Designing a minibinder against a tetratricopeptide repeat protein

The target is a tetratricopeptide repeat protein from Nitrososphaerota.

Target sequence: MDSSELSSKGKKLLEDGKFEEALAFFEQALLKNPNDPDLLNDKGVALRSLGRYDEAIECFNKSLEIDPRDKHSS

Starting binder: SEIMNLFKQFLQALRDAGLPEEAVKVLENKIKAIKNQEQLEEFVRFIAHPRFIEFLLGGVPISPAVRERKMKEIKAIIEKIRKRVEELRQ

Folding the sequences together gives this model.
């Protein structure tokens, strides 16, 4: 399964409130694309939803290091 | 210091908005770990990012009206911190 398919499955699971399962898919996607800021943000959302705030904030921080402008290139 | 007092207001505003104490403590520990001007500027740039507070409060169960009011209050405190830190650099 490629990174795009893993990401899509993870996002669906987030919508369904299945946060641990979503996290697992985002972690797999990140093995293929380790510095993708969108995947890091999605992983951060899953971690936040699980109450793992230190890890969630670190994912967001890493995402900003890679793309400091955020997702909206304005 | 004035900046540290503003950080205390920032953390309290997050608590008032409903952010869990675990998340507040993570931020408090990051603030306590700041050792120099460069780290201070880096941290403030991080929390001032337009989507940071939206990310933090994304799962907090408050009404849209309360969320909008609390986010405005928190962003105003962050802006005061950002301006004060810029004054120190100059």
């Amino acid at each position: 399964m490629d990174s795009s398919e893993l990401s899509s499955k993870g996002k669906k699971l987030l919508e369904d409130g299945k946060f641990e399962e979503a996290l697992a898919f985002f972690e797999q996607a990140l093995l293929k694309n380790p510095n993708d800021p969108d995947l890091l943000n999605d992983k951060g959302v899953a971690l936040r939803s699980l109450g793992r705030y230190d890890e969630a904030i670190e994912c967001f921080n890493k995402s900003l290091e890679i793309d400091p402008r955020d997702k909206h290139s304005s | 210091s004035e900046i540290m007092n503003l950080f205390k207001q920032f953390l309290q505003a997050l608590r008032d908005a409903g952010l869990p104490e675990e998340a507040v403590k993570v931020l408090e520990n990051k603030i306590k770990a700041i050792k120099n001007q460069e780290q201070l500027e880096e941290f403030v740039r991080f929390i001032a990012h337009p989507r940071f507070i939206e990310f933090l409060l994304g799962g907090v169960p408050i009404s849209p009206a309360v969320r909008e009011r609390k986010m405005k209050e928190i962003k105003a405190i962050i802006e005061k911190i950002r301006k004060r830190v810029e004054e120190l650099r100059q």

All structures and binding outcomes here are computed predictions, not measurements.

The first trial makes F46K, F55Q and L57M. Binder F46 rests on target I57, F60, N61 and L64, binder F55 covers target G44, V45, R48, A56 and F60, and binder L57 has no lasting contact. How does this look for predicted binding? Promising: it improves, and the variant becomes the running best. The new lysine forms a salt bridge with target E65, while the glutamine meets target N41 and F60 and keeps a backbone hydrogen bond to R48. Polar side chains may suit these partly polar surroundings, though no mutation can be credited alone.

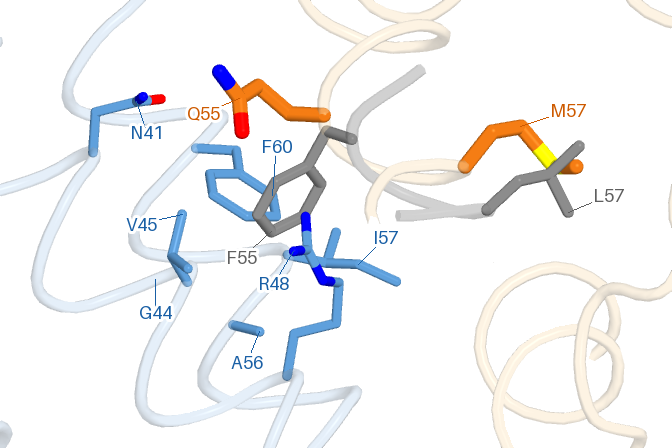
F55Q and L57M near target N41, R48 and F60, with old side chains gray, new ones orange and target residues blue. Here and below, any dashes link polar atoms that lie close in one sampled model; the text goes by what most predictions agree on, which may be fewer bonds.

Binder V26 touches target Y53, D54 and I57, binder F52 touches target I57 and L64, and binder G59 grazes target R48. Is predicted binding lower or higher after V26D, F52I and G59S? Neither; it is essentially the same, so the running best stays. The isoleucine reaches target F60, N61 and L64, perhaps offsetting repulsion between the new aspartate and target D54.

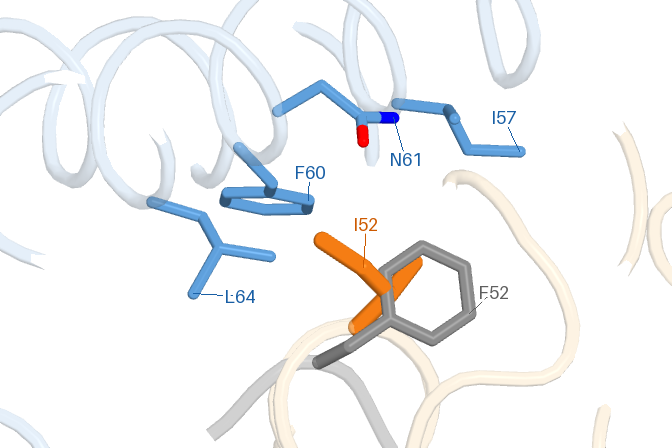
F52I beside target I57, F60, N61 and L64.

Binder Q55 lies against target N41 and F60. Is the Q55K variant worth pursuing? Yes, it is predicted to bind better and becomes the running best. The lysine hydrogen-bonds to target N41, runs along F60 and L64, pairs with D70 and keeps the backbone bond to R48. Its long carbon chain and charged tip probably suit a hydrophobic patch with polar edges.

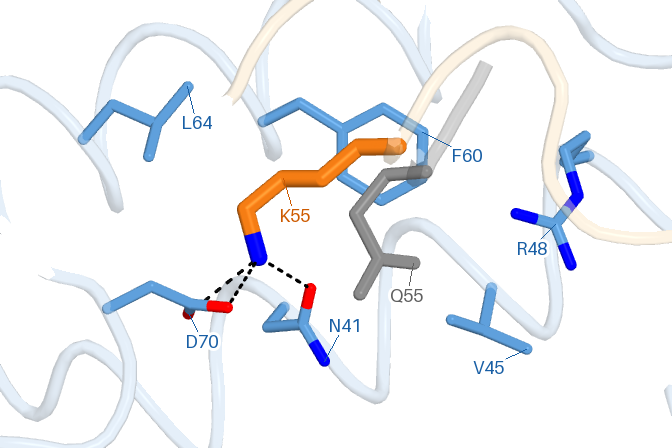
Q55K among target N41, F60, L64 and D70.

Next come V26E, K55N and L56T, replacing that lysine, a valine on target D54 and a leucine on target I57. How do they look for predicted binding? Poor; it deteriorates sharply. The binder cannot be placed reliably, so charge repulsion and lost hydrophobic contact are only guesses.

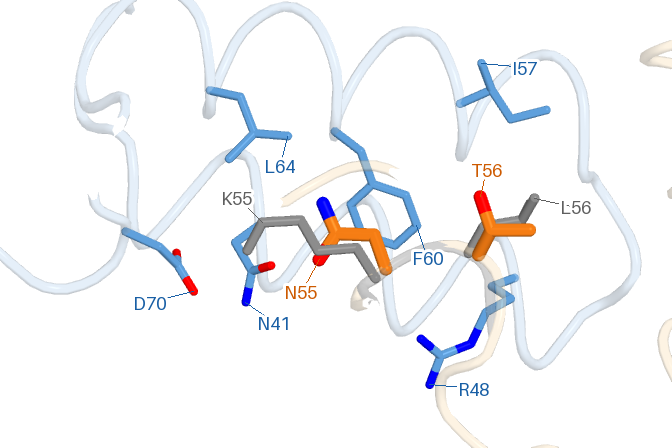
K55N and L56T, overlaid on the earlier pose, near target N41, I57 and F60.

Binder E22, K46 and F52 touch target Y53, N61 and I57, respectively. Is modelled binding lower or higher after E22A, K46M and F52Y? Much lower. The first two positions keep their partners, while the tyrosine sits on target L64 instead of I57. Its hydroxyl may fit badly on this hydrophobic surface, but the contacts hardly explain so large a drop.

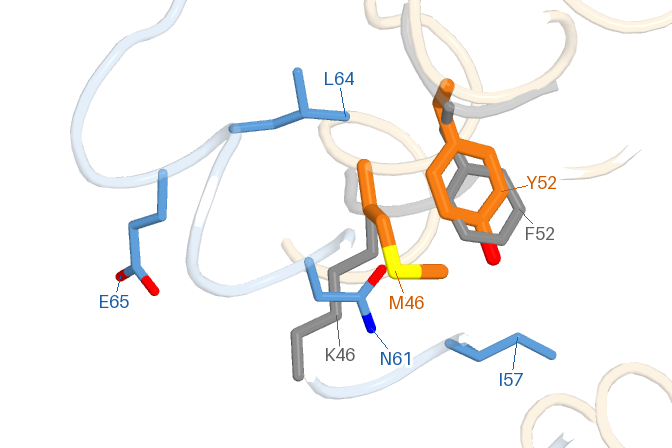
F52Y and K46M near target I57, N61 and L64.

Take V26I, K55N and V66E. Binder V26 touches target D54, binder K55 spans target N41, F60, L64 and D70, and binder V66 has no regular partner. Is this variant worth pursuing? No, it is expected to bind worse. The isoleucine gains target Y53, but the shorter asparagine loses target L64 and D70, a plausible cause.

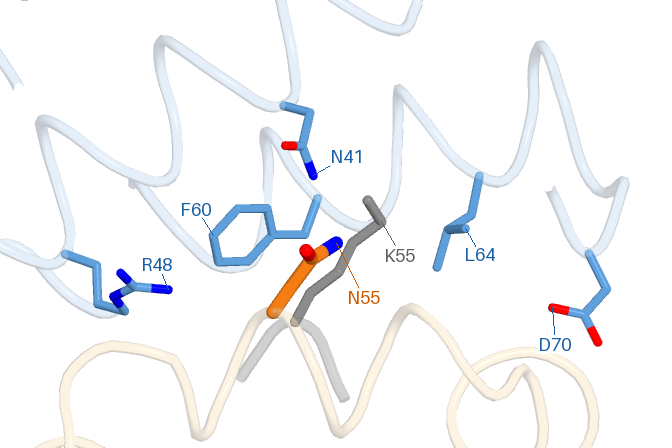
K55N with target N41, F60, L64 and D70.

Binder E42 has no stable contact, binder G58 bonds through its backbone to target R48, and binder G59 brushes the same arginine. How do E42N, G58W and G59Y look for binding? Poor; the prediction is far worse. No dependable arrangement emerges, possibly because two large rings cannot fit where glycines sat.

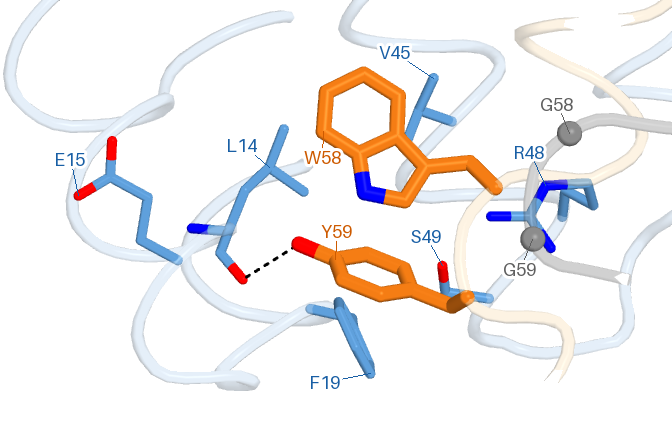
G58W and G59Y near target V45, R48 and S49.

Now V26I and K55N come with H49L, replacing a histidine that touches target L64 and P68 and hydrogen-bonds to the P68 backbone. Is predicted binding lower or higher? Lower. Leucine keeps the packing but cannot make that bond, and asparagine again misses target L64 and D70. Either loss could contribute.

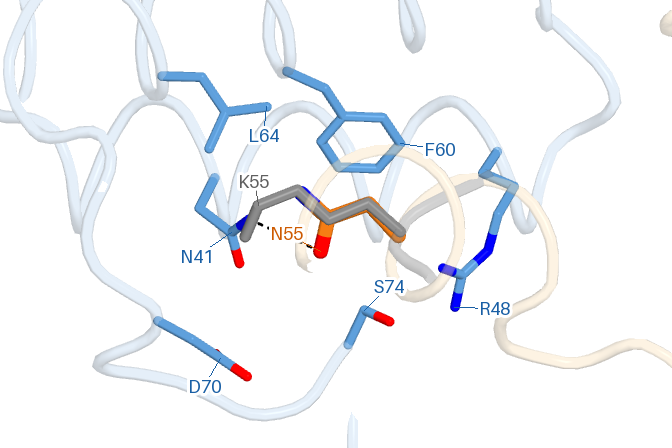
K55N near target N41, R48, F60 and D70.

K30F, K55L and G58W alter binder residues that form salt bridges with target D54 and D70 and a backbone bond to target R48, respectively. Is this variant worth pursuing? No, computed binding is far worse. Its placement is uncertain, but removing two positive charges and enlarging the glycine could both hurt.

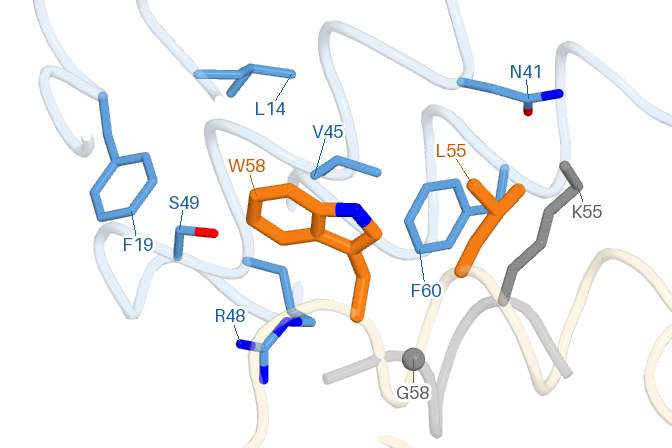
K55L and G58W near target N41, V45, R48 and F60.

Binder A23 sits on target Y53, while binder K30 and K55 pair with target D54 and D70. How do A23L, K30R and K55T look for predicted binding? Poor; it falls steeply. The arginine bridges target D54 and E58, and the leucine reaches target I57. Yet the threonine loses target L64 and D70, and binder F52 and L56 leave target I57. Extra salt bridges apparently cannot make up for disturbed central packing.

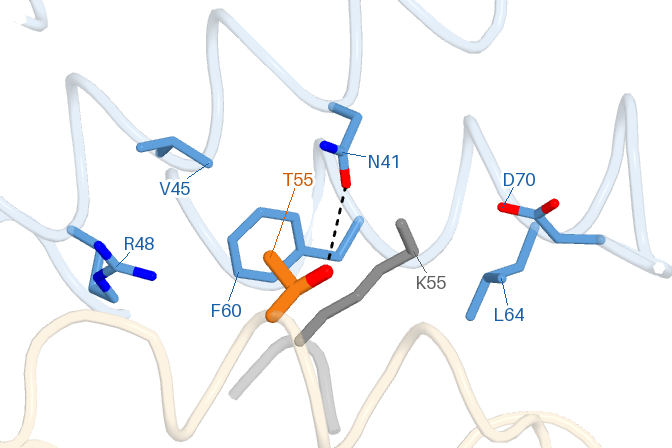
K55T among target N41, F60, L64 and D70.

Consider A23D alone, changing the alanine against target Y53. Is predicted binding lower or higher? Far lower, with no trustworthy placement of the binder. This close contact probably cannot accommodate a charged group, particularly an acid near target D54.

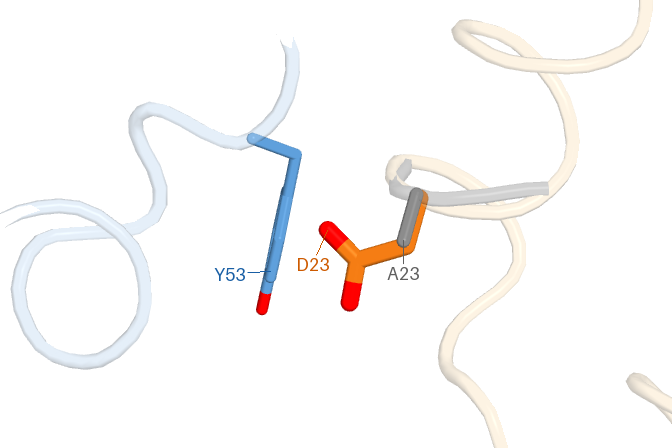
A23D, overlaid on the earlier pose, beside target Y53.

Binder P20 and A23 both rest on target Y53, and binder L27 on target I57. Is the P20T, A23V and L27A variant worth pursuing? No, it is predicted to bind far worse. The complex is too uncertain to read contacts from. Still, leucine, aspartate and valine at binder position 23 have all accompanied large losses, suggesting little room there.

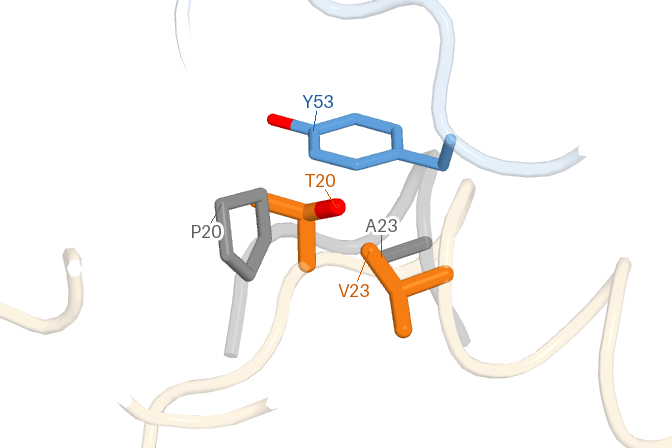
A23V and P20T beside target Y53.

Binder K30 pairs with target D54, binder K46 touches target N61, and binder G59 skims target R48. How do K30E, K46G and G59A look for modelled binding? Poor; it deteriorates greatly. The alanine settles against target R48, but binder G58 loses its bond there, and the other two positions lose their partners. An acid facing an acidic surface and a helix-loosening glycine are both plausible liabilities.

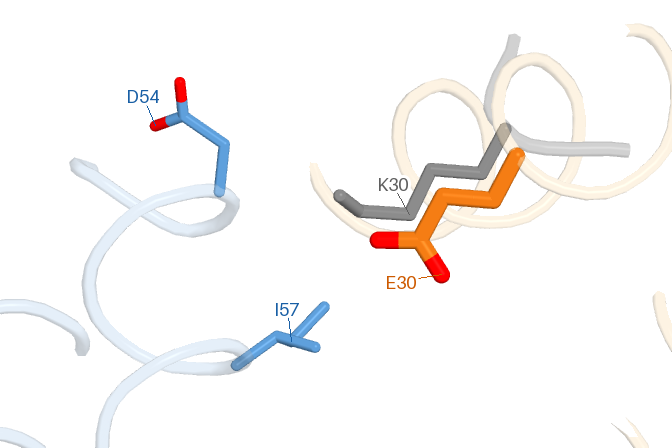
K30E near target D54 and I57.

Binder E42 lacks a steady partner, binder F52 lies on target I57, and binder K55 reaches across target F60 and L64. Is expected binding lower or higher after E42R, F52E and K55G? Much lower. No clear binding geometry results; charging a hydrophobic position and removing the lysine side chain probably undermine the middle of the interface.

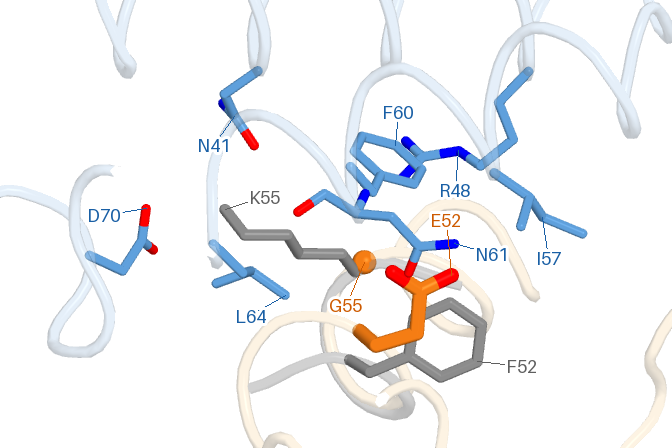
K55G and F52E, overlaid on the earlier pose, near target I57, F60 and L64.

Binder V26, K46 and G58 contact target D54, N61 and R48, respectively. Is the V26H, K46Q and G58W variant worth pursuing? No, its predicted binding is far worse, and its position on the target is unresolved. All three variants containing G58W behave this way, which suggests crowding, although none isolates that mutation.

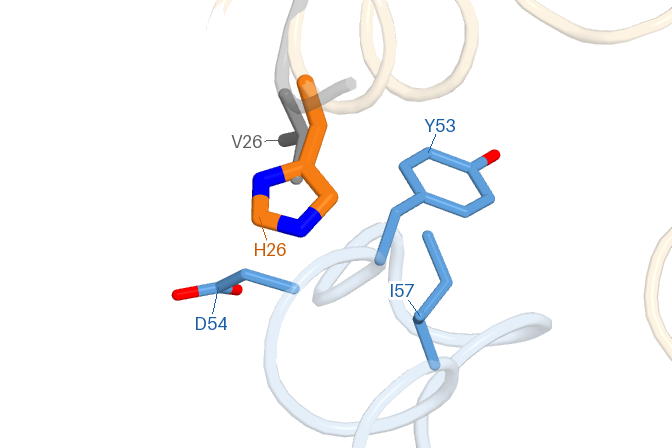
V26H beside target Y53, D54 and I57.

Binder V26 touches target D54, binder I47 makes no consistent contact, and binder H49 meets target L64 and P68. How do V26I, I47Y and H49W look for predicted binding? Promising: it improves, giving a new running best. The isoleucine covers target Y53, D54 and I57, the tyrosine reaches target I57 and N61, and the tryptophan keeps target L64 and P68. Binder F52 also gains target F60. Broader packing seems to outweigh the losses, which include the hydrogen bond to target P68 and the salt bridge to target D54, though the credit cannot be divided among the mutations.

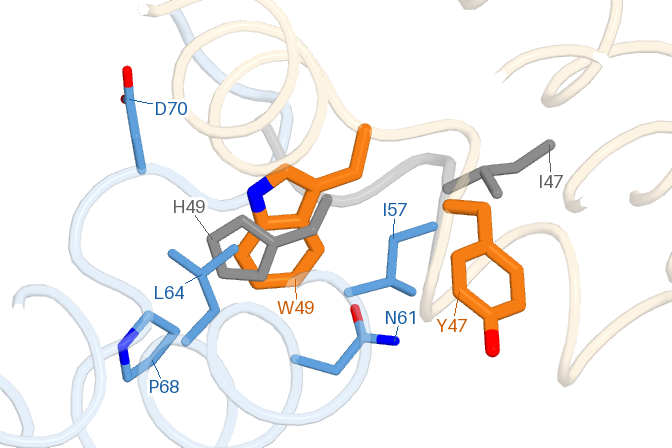
H49W and I47Y near target I57, N61, L64 and P68.

Binder E22 leans on target Y53. Is predicted binding lower or higher after E22A? Neither; it is about the same, and the running best stands. Alanine still touches the tyrosine, so the charge seems dispensable. This points toward K46M or F52Y in the earlier loss involving E22A, although the surrounding design differed.

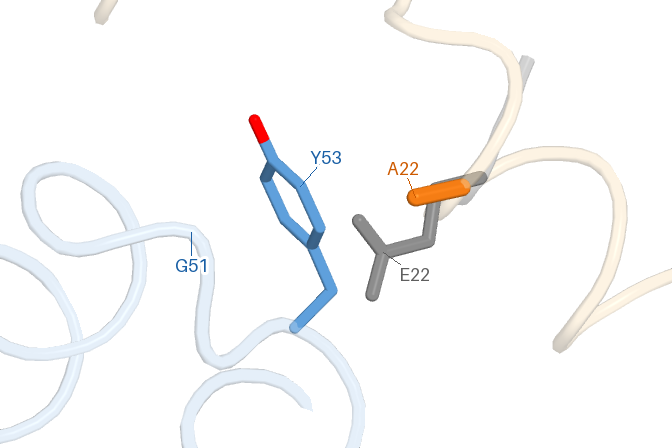
E22A near target G51 and Y53.

The best design overall carries V26I, F46K, I47Y, H49W, F55K and L57M. It is predicted to bind far better than the start, with a confidently modelled interface.

Final binder: SEIMNLFKQFLQALRDAGLPEEAVKILENKIKAIKNQEQLEEFVRKYAWPRFIEKLMGGVPISPAVRERKMKEIKAIIEKIRKRVEELRQ

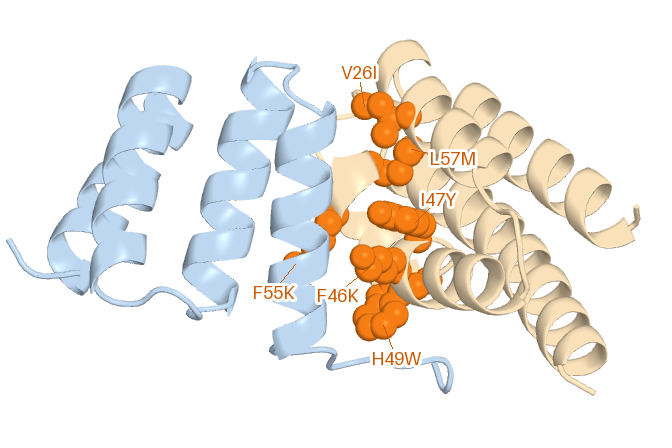
The final complex, with the target pale blue, the binder pale orange and side chains changed from the start as orange spheres.

So what does this target want? The predictions favor broad hydrophobic coverage of target Y53, I57, F60, L64 and P68, supplied by binder I26 and L56 and the aromatic rings of binder Y47, W49 and F52. They favor a small alanine at binder position 23, against target Y53. At binder position 55 they favor lysine, long enough to lie across target F60 and L64 while hydrogen-bonding to N41; its earlier salt bridge to target D70 is absent from the final model.

The predictions argue most directly against aspartate at binder position 23. With less certainty, because the mutations came in groups, they also discourage larger residues there, shorter ones at binder position 55, polar groups at 52, and tryptophan in place of binder G58.